# Reading an antibody interface against a snake sushi-domain protein

The starting design is an antibody Fv that sits mainly on an acidic loop of its target, a sushi domain-containing protein from Colubroidea snakes. All structures and outcomes here are model predictions, untested by experiment.

Target, possibly just part of the protein: MDFPLCISVRGKNCSGPPRTENGDITTLSEKLYRSGSSVEFRCQTYYAMEGQNRSFCDNGTWTKVPICLDPCVISRTELESQKIDVKDEIDVPENIFIQRGHSIELTCKTGYVLEAYSSQSAFVIQCDGTPSVIPKCKGDFKRLIL

Starting design: VH: DVQLQESGPSLVKPSQTLSLTCSVTGDSVNNKRWSWIRKFPGNRLEYMGYVNKFGKIVYNPSLKSRISITRDTSKNQYYLDLNSVTTEDTATYYCANPARGYWGQGTLVTVSA VL: DIVLTQSPATLSVTPGNSVSLSCRASQSIEEKLHWYQQKSHESPRLLIKYATTLQSGIPSRFSGSGSGTDFTLSINSVETEDFGMYFCQQEYTNYLTFGGGTKLEIK

Computed backbone of the complex, before any changes:
């Protein structure tokens, strides 16, 4: 957050603001903007904003616009094939989008435990910009001793 | 450290709309399933409906024609609107995520002329 | 539309004795049943998830059993703080429902 910002209020007008992939300005676009004016950006749902959400017209030039960062995507079909549920949710969409910097809580289906930690069924996947690794679930054979 | 707080009127006249707000702190209104539940005099609980973390909204079929649940991410709140109330809608209303053990304190709403 | 029938409606018990509360589902709900306690002037408290899983902070005298249609909440050696309402709730369908409740009261 850069304060204070020196914006020229008596400079050249700017043309329309630069575009940002997977985002847009929040107001109707105009042909010209006075020096000192600003526009606010918003990213599409699930796209995390990097940078400032406002860009200012400074003597004919727009200040840096934000970047809208891609979400992570997990397939419900893949989760089901691996015997995994989304923790405490029933109606899960086919594509699960996770915003960058956020996480999702998952659990092995009833009767299954994590292959790596056979006393454990719940786990968390972080979205950090790299492909998520989904751990494997296996059947829980402890119930056979009853 | 997740906290839920109901707010809204304690008295509503028949045929009006009951509107309640739940303020969520310690978690995002987009991050969990958030529910409305009410307790009638006589201690019966009714699950009214919810919005899940994916934005899916589900209503109790008995309320479907009268209920609306919405959320506002910028205020971190979610809302209940119940239309055309009668005295039978007198109850204590809770905002909650029961599966995670999160409940508001409850707010008594009386519907009377 | 899954109906949960709790019995008895009221259960009177002397502290120190053990009790069992019943919840019966109108169709199989597998193990997708949760138990709640609600004391006077308090919000409900989650005791048991998925029929048998005791929640953190709940005394070990509470336990749950059952699957399919018949479920039981057991309280071994009831304490005075245990009196109040007990509800079951199913999470098998997205049309979530509560049982009618059992009132546990001092004899």
């Amino acid at each position: 957050m850069d304060f204070p910002l020196c914006i020229s209020v008596r400079g050249k007008n700017c043309s329309g603001p630069p575009r940002t992939e997977n985002g847009d300005i929040t107001t109707l676009s105009e042909k010209l903007y006075r020096s000192g004016s600003s526009v606010e950006f918003r990213c599409q749902t699930y796209y995390a904003m990097e940078g400032q959400n406002r860009s200012f017209c400074d003597n004919g030039t727009w200040t840096k616009v934000p970047i809208c960062l891609d979400p992570c995507v997990i397939s419900r079909t893949e989760l089901e094939s691996q015997k995994i549920d989304v923790k405490d949710e029933i109606d899960v969409p086919e594509n699960i989008f996770i915003q960058r910097g956020h996480s999702i809580e998952l659990t092995c289906k009833t009767g299954y435990v994590l292959e790596a930690y056979s006393s454990q069924s719940a786990f968390v996947i972080q979205c950090d910009g790299t492909p998520s690794v989904i751990p494997k679930c296996k059947g829980d054979f402890k119930r056979l001793i009853l | 450290d997740v906290q839920l707080q109901e707010s809204g009127p304690s008295l509503v006249k028949p045929s009006q709309t009951l509107s309640l707000t739940c303020s969520v702190t310690g978690d995002s209104v987009n991050n969990k399933r958030w529910s409305w539940i009410r307790k009638f005099p006589g201690n019966r609980l009714e699950y009214m409906g919810y919005v899940n973390k994916f934005g899916k909204i589900v209503y109790n079929p008995s309320l479907k024609s009268r209920i609306s649940i919405t959320r506002d991410t910028s205020k971190n709140q979610y809302y209940l609107d119940l239309n055309s109330v009668t005295t039978e809608d007198t109850a204590t209303y809770y905002c909650a995520n029961p599966a995670r053990g999160y409940w508001g304190q409850g707010t008594l709403v009386t519907v009377s002329a | 539309d899954i109906v949960l029938t709790q019995s008895p409606a009221t259960l009177s018990v002397t502290p120190g004795n053990s009790v069992s509360l019943s919840c019966r589902a109108s169709q199989s709900i597998e193990e997708k049943l949760h138990w709640y306690q609600q004391k006077s002037h308090e919000s409900p408290r989650l005791l048991i998830k998925y029929a048998t899983t005791l929640q953190s902070g709940i005394p070990s005298r509470f336990s749950g059993s059952g699957s399919g249609t018949d479920f039981t909440l057991s309280i071994n050696s009831v304490e005075t703080e245990d009196f109040g309402m007990y509800f079951c709730q199913q999470e098998y369908t997205n049309y979530l429902t509560f049982g009618g409740g059992t009132k546990l009261e001092i004899k």

HC and LC mark the binder's heavy and light chains, and residues without either label belong to the target. Numbering runs sequentially along each chain.

The target loop presents D88, E89, I90 and D91, with E105 on a nearby strand. HC R100 forms salt bridges with D88 and E105, HC K32 with E105, HC K56 with D91, and LC K49 with D88. HC Y50 and LC N94 hydrogen-bond to D91, while HC F54 lies against a largely hydrophobic patch that includes V86, V92, P93 and I96. Each trial is made on the current lead, initially this design, and compared with it.

## CDR-L3 beside I90 and D91

Trial 1. Is binding predicted to get worse or better with LC N94→G?

Result: Most likely neither, so the lead stays. Glycine gives up the asparagine's hydrogen bond to D91 and only grazes I90 and D91. That bond appears dispensable, perhaps because the heavy chain also holds D91.

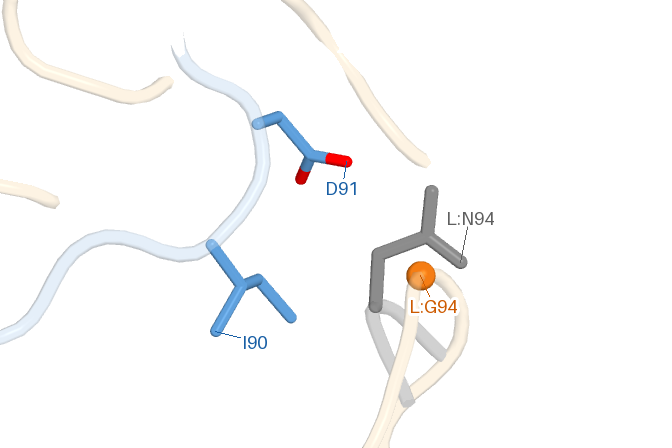
LC N94→G near I90 and D91, with the old side chain in gray, the new in orange and target residues in blue. Only one of the repeated predictions is pictured each time, with dashes for its possible hydrogen bonds; only those that persist from model to model count as bonds in the text.

Trial 2. Weaker or stronger in the model: the binder with LC L96→E?

Result: Weaker, and the swap is dropped. Leucine brushes I90, whereas glutamate finds no lasting partner, and LC E91 also loses its contact with I90. A carboxylate probably sits poorly beside a hydrophobic residue in an acidic loop.

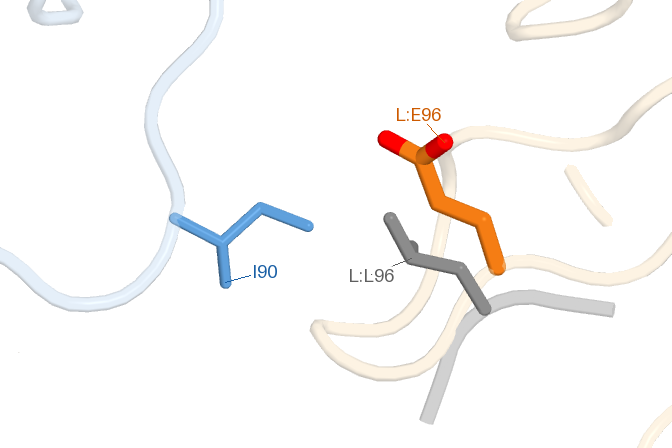
LC L96→E near target I90.

Trial 3. Is the LC N94→P variant a stronger predicted binder?

Result: No, it is far weaker and is dropped. The asparagine's hold on D91 gives way to a complex that cannot be placed reliably. Since glycine is tolerated here, the likely trouble is proline's constraint on the CDR-L3 backbone.

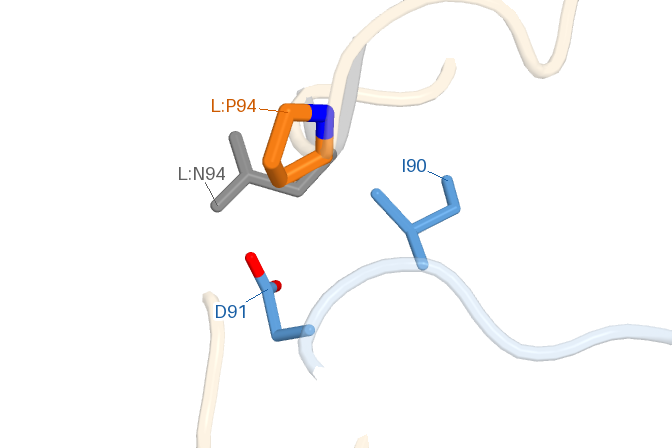
LC N94→P laid onto the earlier design's pose, near I90 and D91.

## CDR-H1 and CDR-H2 around Y46 and E89

Trial 4. Going by the predictions, should HC N30→L with HC K53→R be avoided?

Result: No, the pair boosts predicted binding and becomes the current lead. In CDR-H1, leucine rests against Y46, where asparagine had no lasting contact. In CDR-H2, arginine keeps the lysine's contact with E89 and also reaches I104 and the S103 backbone, while its own backbone hydrogen bond moves from E89 to Y46. HC N31 gains a bond to H102, though HC N52 loses one to D91. The wider footprint plausibly helps, but the credit cannot be divided between the swaps.

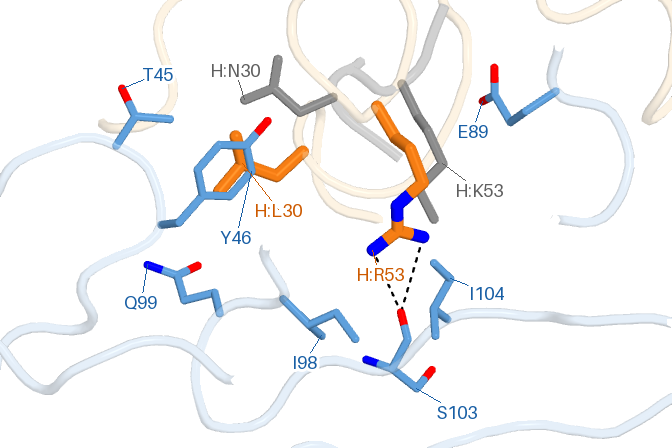
HC K53→R and HC N30→L, with target residues including Y46, E89, S103 and I104.

Trial 5. How does HC R53→H stack up against the current lead on predicted binding?

Result: Far behind it, so arginine stays. Histidine hydrogen-bonds to E89 but does not reach S103 or I104, and HC N31 lets go of H102. This site seems to prefer a long, positive side chain to a short, mostly neutral ring.

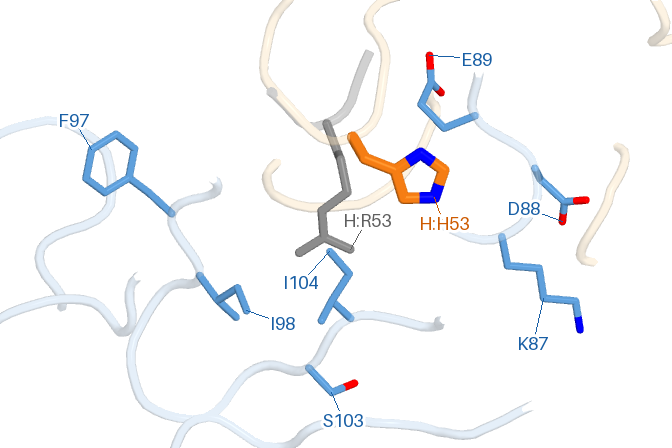
HC R53→H, with target residues including E89, S103 and I104.

Trial 6. Does modelled binding get worse or better with HC L30→F and LC E91→Q?

Result: Worse, most likely, and neither is kept. Phenylalanine meets Y46 as leucine does, and the CDR-L3 glutamine, like the glutamate, only skims the acidic loop. However, the hydrogen bonds from the HC R53 backbone to Y46 and from HC S74 to R42 disappear. The bulkier ring may shift this edge, though either swap could be responsible.

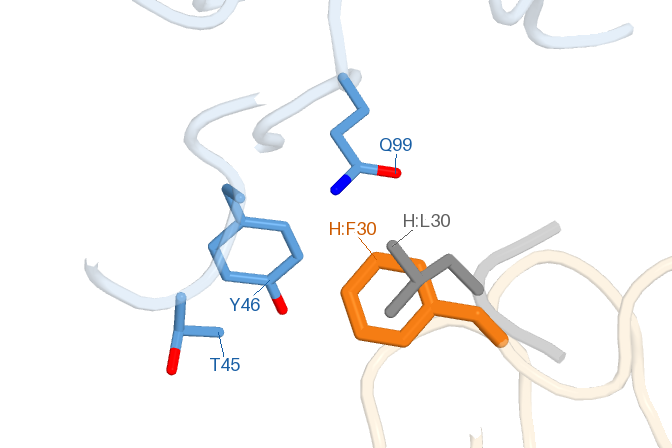
HC L30→F near T45, Y46 and Q99.

Trial 7. Weaker or stronger by prediction: the binder with HC V58→I?

Result: Neither, and valine stays. This CDR-H2 position has no persistent target contact with either residue, so the extra methyl group probably has little to act on.

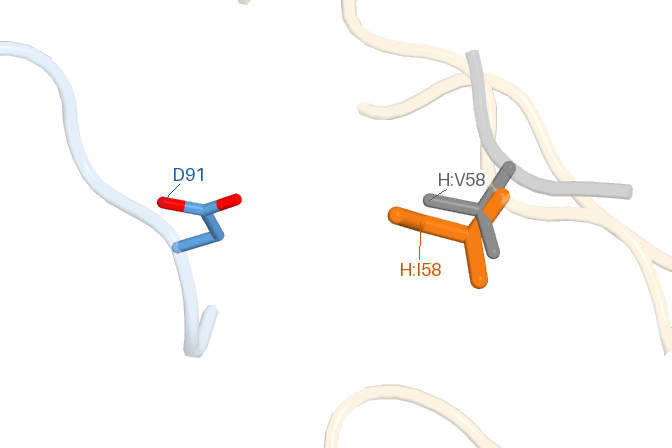
HC V58→I, with target D91.

## CDR-H3 and its neighbors at the acidic patch

Trial 8. Is the HC A99→V variant expected to be a stronger binder?

Result: Yes, stronger, and it becomes the current lead. Alanine in CDR-H3 hardly reaches D88. Valine fits against it, and the adjacent HC R100 regains close packing with D88 too. A slightly larger side chain seems to fill spare room, which can help even beside a charged residue.

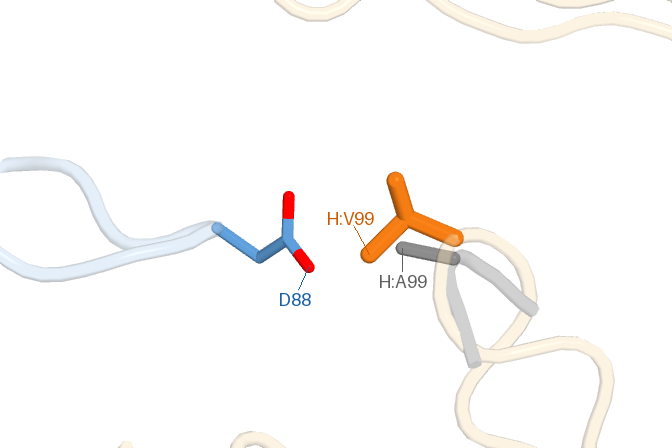
HC A99→V beside target D88.

Trial 9. Do the predictions advise avoiding HC R33→D?

Result: Yes, computed binding drops sharply, so arginine stays. The CDR-H1 arginine binds E89 through its backbone. With aspartate the pose shifts, the new side chain pairs with R19, and the links from HC K32 to E105 and HC N31 to H102 break. Repulsion from the acidic loop is a plausible cause.

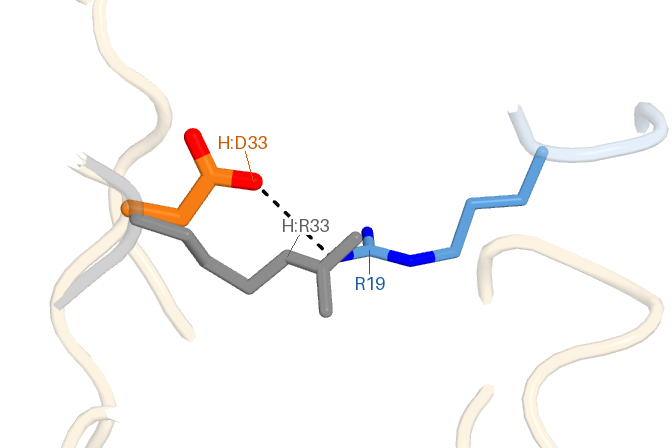
HC R33→D near R19, with the old binder laid onto the new pose.

Trial 10. Where does the model place HC S28→A with HC R100→P against the current lead?

Result: Far behind it, and both are dropped. In CDR-H1, alanine loses only the serine's faint contact with H102. Proline forfeits the arginine's salt bridges to D88 and E105, and HC K32 also releases E105. The proline is the likelier culprit, as it removes a charge and constrains CDR-H3, but it is not tested alone.

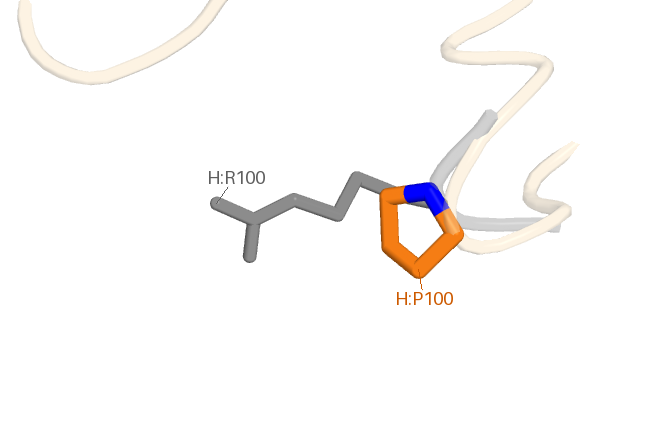
HC R100→P, with the old binder laid onto the new pose and no target residue close enough to draw.

Trial 11. Is binding expected to get worse or better with HC K32→I and LC E91→K?

Result: Worse, most likely, so the lead stays. Isoleucine in CDR-H1 cannot replace the salt bridge to E105. The new LC lysine makes one with D88, which the glutamate only brushed, but HC K56 loses its bridge to D91. An attractive new charge pair evidently need not make up for losses elsewhere.

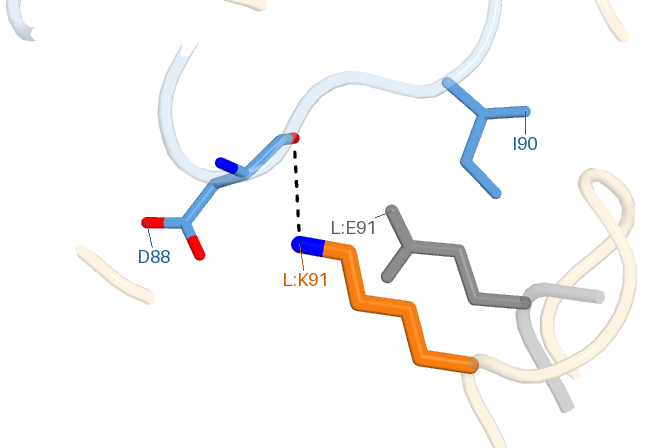
LC E91→K near D88 and I90.

## The P93 patch and the surrounding loops

Trial 12. Weaker or stronger in the model: the binder with HC S28→G and HC F54→Y?

Result: Much weaker, and both are dropped. Glycine loses the light touch on H102. In CDR-H2, tyrosine keeps the phenylalanine's contacts with V92, P93 and I96 but not V86 or E89, and the HC K32 bridge to E105 goes. The hydroxyl may fit this patch poorly, or glycine may loosen CDR-H1.

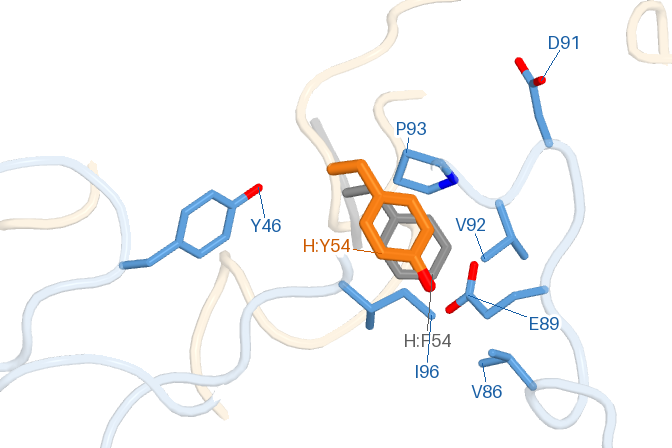
HC F54→Y, with target residues including V86, E89, V92, P93 and I96.

Trial 13. Is the variant with HC K56→R and HC R100→M a stronger predicted binder?

Result: No, it is weaker and is dropped. The CDR-H2 arginine preserves the salt bridge to D91 and adds contact with P93. Methionine, although long, holds neither D88 nor E105, and HC V99 slips off D88. As with proline, losing the charge at HC position 100 is the likely cost.

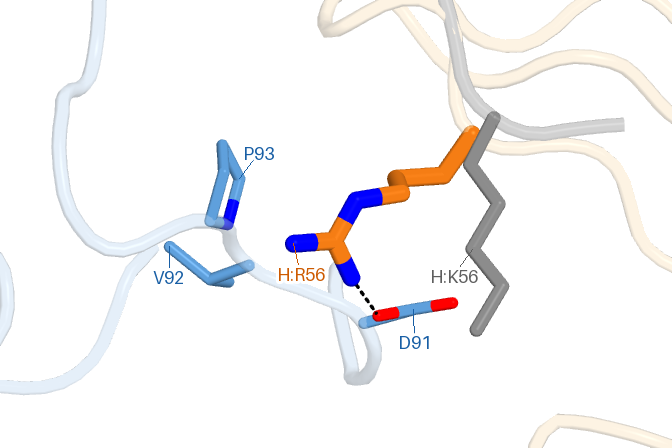
HC K56→R near D91, V92 and P93.

Trial 14. On modelled binding, should HC N31→H with LC Y50→S be avoided?

Result: Yes, binding is predicted to drop, so the lead stays. Histidine in CDR-H1 bonds to H102 much as asparagine does. Serine in CDR-L2 loses the hydrogen bond that tyrosine makes to D88 in the current lead, and HC R100 ends up near the like-charged K87. Serine's short reach is the more obvious explanation, though the swaps are not separated.

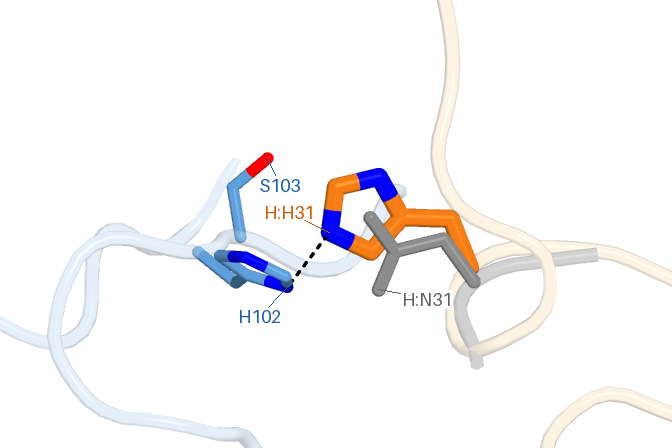
HC N31→H near H102 and S103.

Trial 15. How do HC K56→R and LC L96→I together compare with the current lead on computed binding?

Result: Roughly level, and neither is carried forward. Arginine touches D91 and P93, this time without the lysine's salt bridge. Isoleucine grazes I90, where the lead's leucine has no lasting contact. Arginine seems tolerable here, which points further toward HC R100→M as the cause of the loss in trial 13.

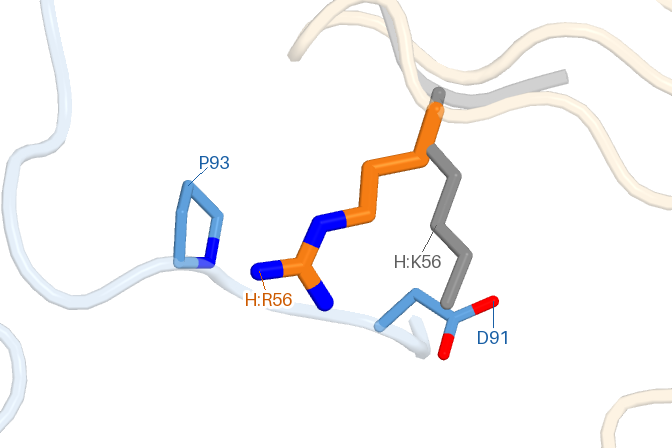
HC K56→R near D91 and P93.

Trial 16. Does predicted binding get worse or better with HC L30→N and LC N94→P?

Result: Much worse, most likely, and both are dropped. The swaps remove the leucine lying against Y46 and the asparagine bonded to D91, and no trustworthy pose emerges. Proline alone does the same in trial 3, while the starting design docks with HC N30, so proline is the main suspect.

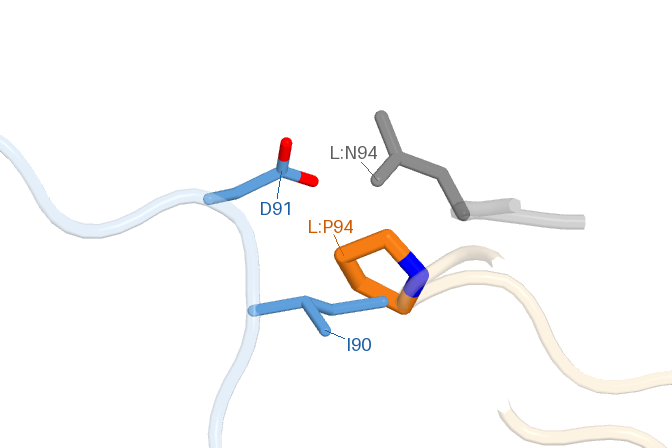
LC N94→P laid onto the earlier design's pose, near I90 and D91.

Trial 17. Weaker or stronger by prediction: the binder with HC F54→G and LC E91→L?

Result: Stronger, and it becomes the current lead. Glycine surrenders the ring's hydrophobic contacts and only skims Y46 and P93, while leucine, like the glutamate, just brushes I90. Elsewhere, HC S28 gains a hydrogen bond to Q99, HC L30 meets T45 and HC R33 meets I90, although HC N31 releases H102 and HC K32 releases E105.

The swapped residues' own contacts do not explain the gain. Removing the ring may let HC R53 settle against P93 and I96, where it now lies, and leucine removes a negative charge near the acidic loop. Neither swap is tested alone.

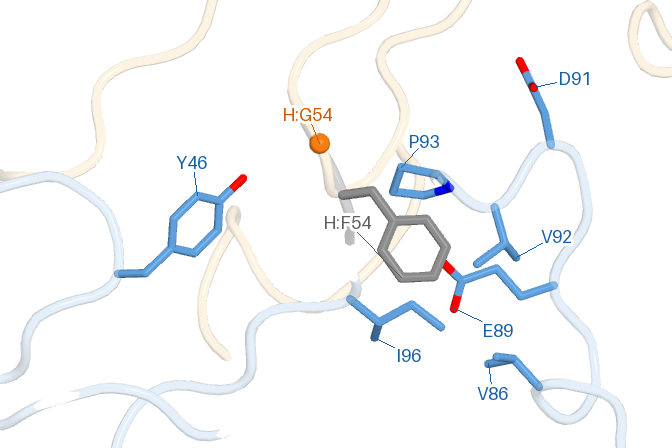
HC F54→G, with target residues including Y46, V86, P93 and I96.

## The whole interface

The best design overall is the trial 17 variant, carrying HC N30→L, HC K53→R, HC F54→G, HC A99→V and LC E91→L. It is predicted to bind far better than the starting design, and its interface is modelled with confidence.

Final design: VH: DVQLQESGPSLVKPSQTLSLTCSVTGDSVLNKRWSWIRKFPGNRLEYMGYVNRGGKIVYNPSLKSRISITRDTSKNQYYLDLNSVTTEDTATYYCANPVRGYWGQGTLVTVSA VL: DIVLTQSPATLSVTPGNSVSLSCRASQSIEEKLHWYQQKSHESPRLLIKYATTLQSGIPSRFSGSGSGTDFTLSINSVETEDFGMYFCQQLYTNYLTFGGGTKLEIK

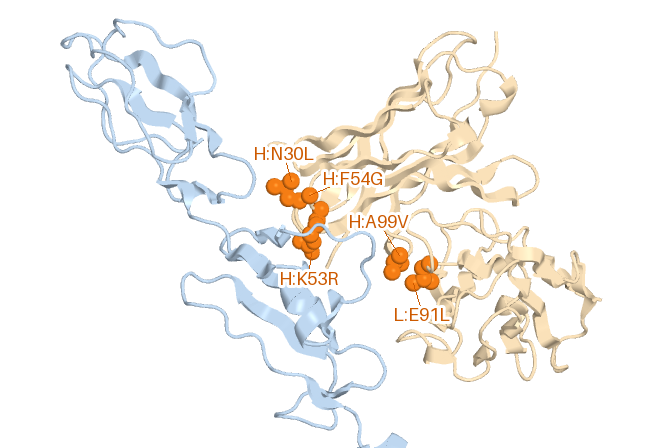
The final complex, with the target in pale blue, the binder in pale orange and side chains that differ from the start as orange spheres.

The predictions favor a binder that meets this target's acids with long, positive side chains: HC R53 at E89, HC K56 at D91, and HC R100 bridging to E105 while lying against D88. Hydrogen bonds from HC Y50 to D91 and LC Y50 to D88 accompany them. Modest hydrophobic residues suit the spaces around these contacts, with HC V99 against D88, HC L30 against T45 and Y46, and LC L96 beside HC R33 at I90. The P93 patch needs no aromatic ring at HC position 54, at least when glycine there is paired with LC L91.

The predictions disfavor acids at HC position 33 or LC position 96, histidine at HC position 53, and proline at LC position 94. With less certainty, because the evidence comes from paired swaps, they also argue against removing the charge of HC R100, shortening LC Y50, or enlarging HC L30 to phenylalanine and HC F54 to tyrosine.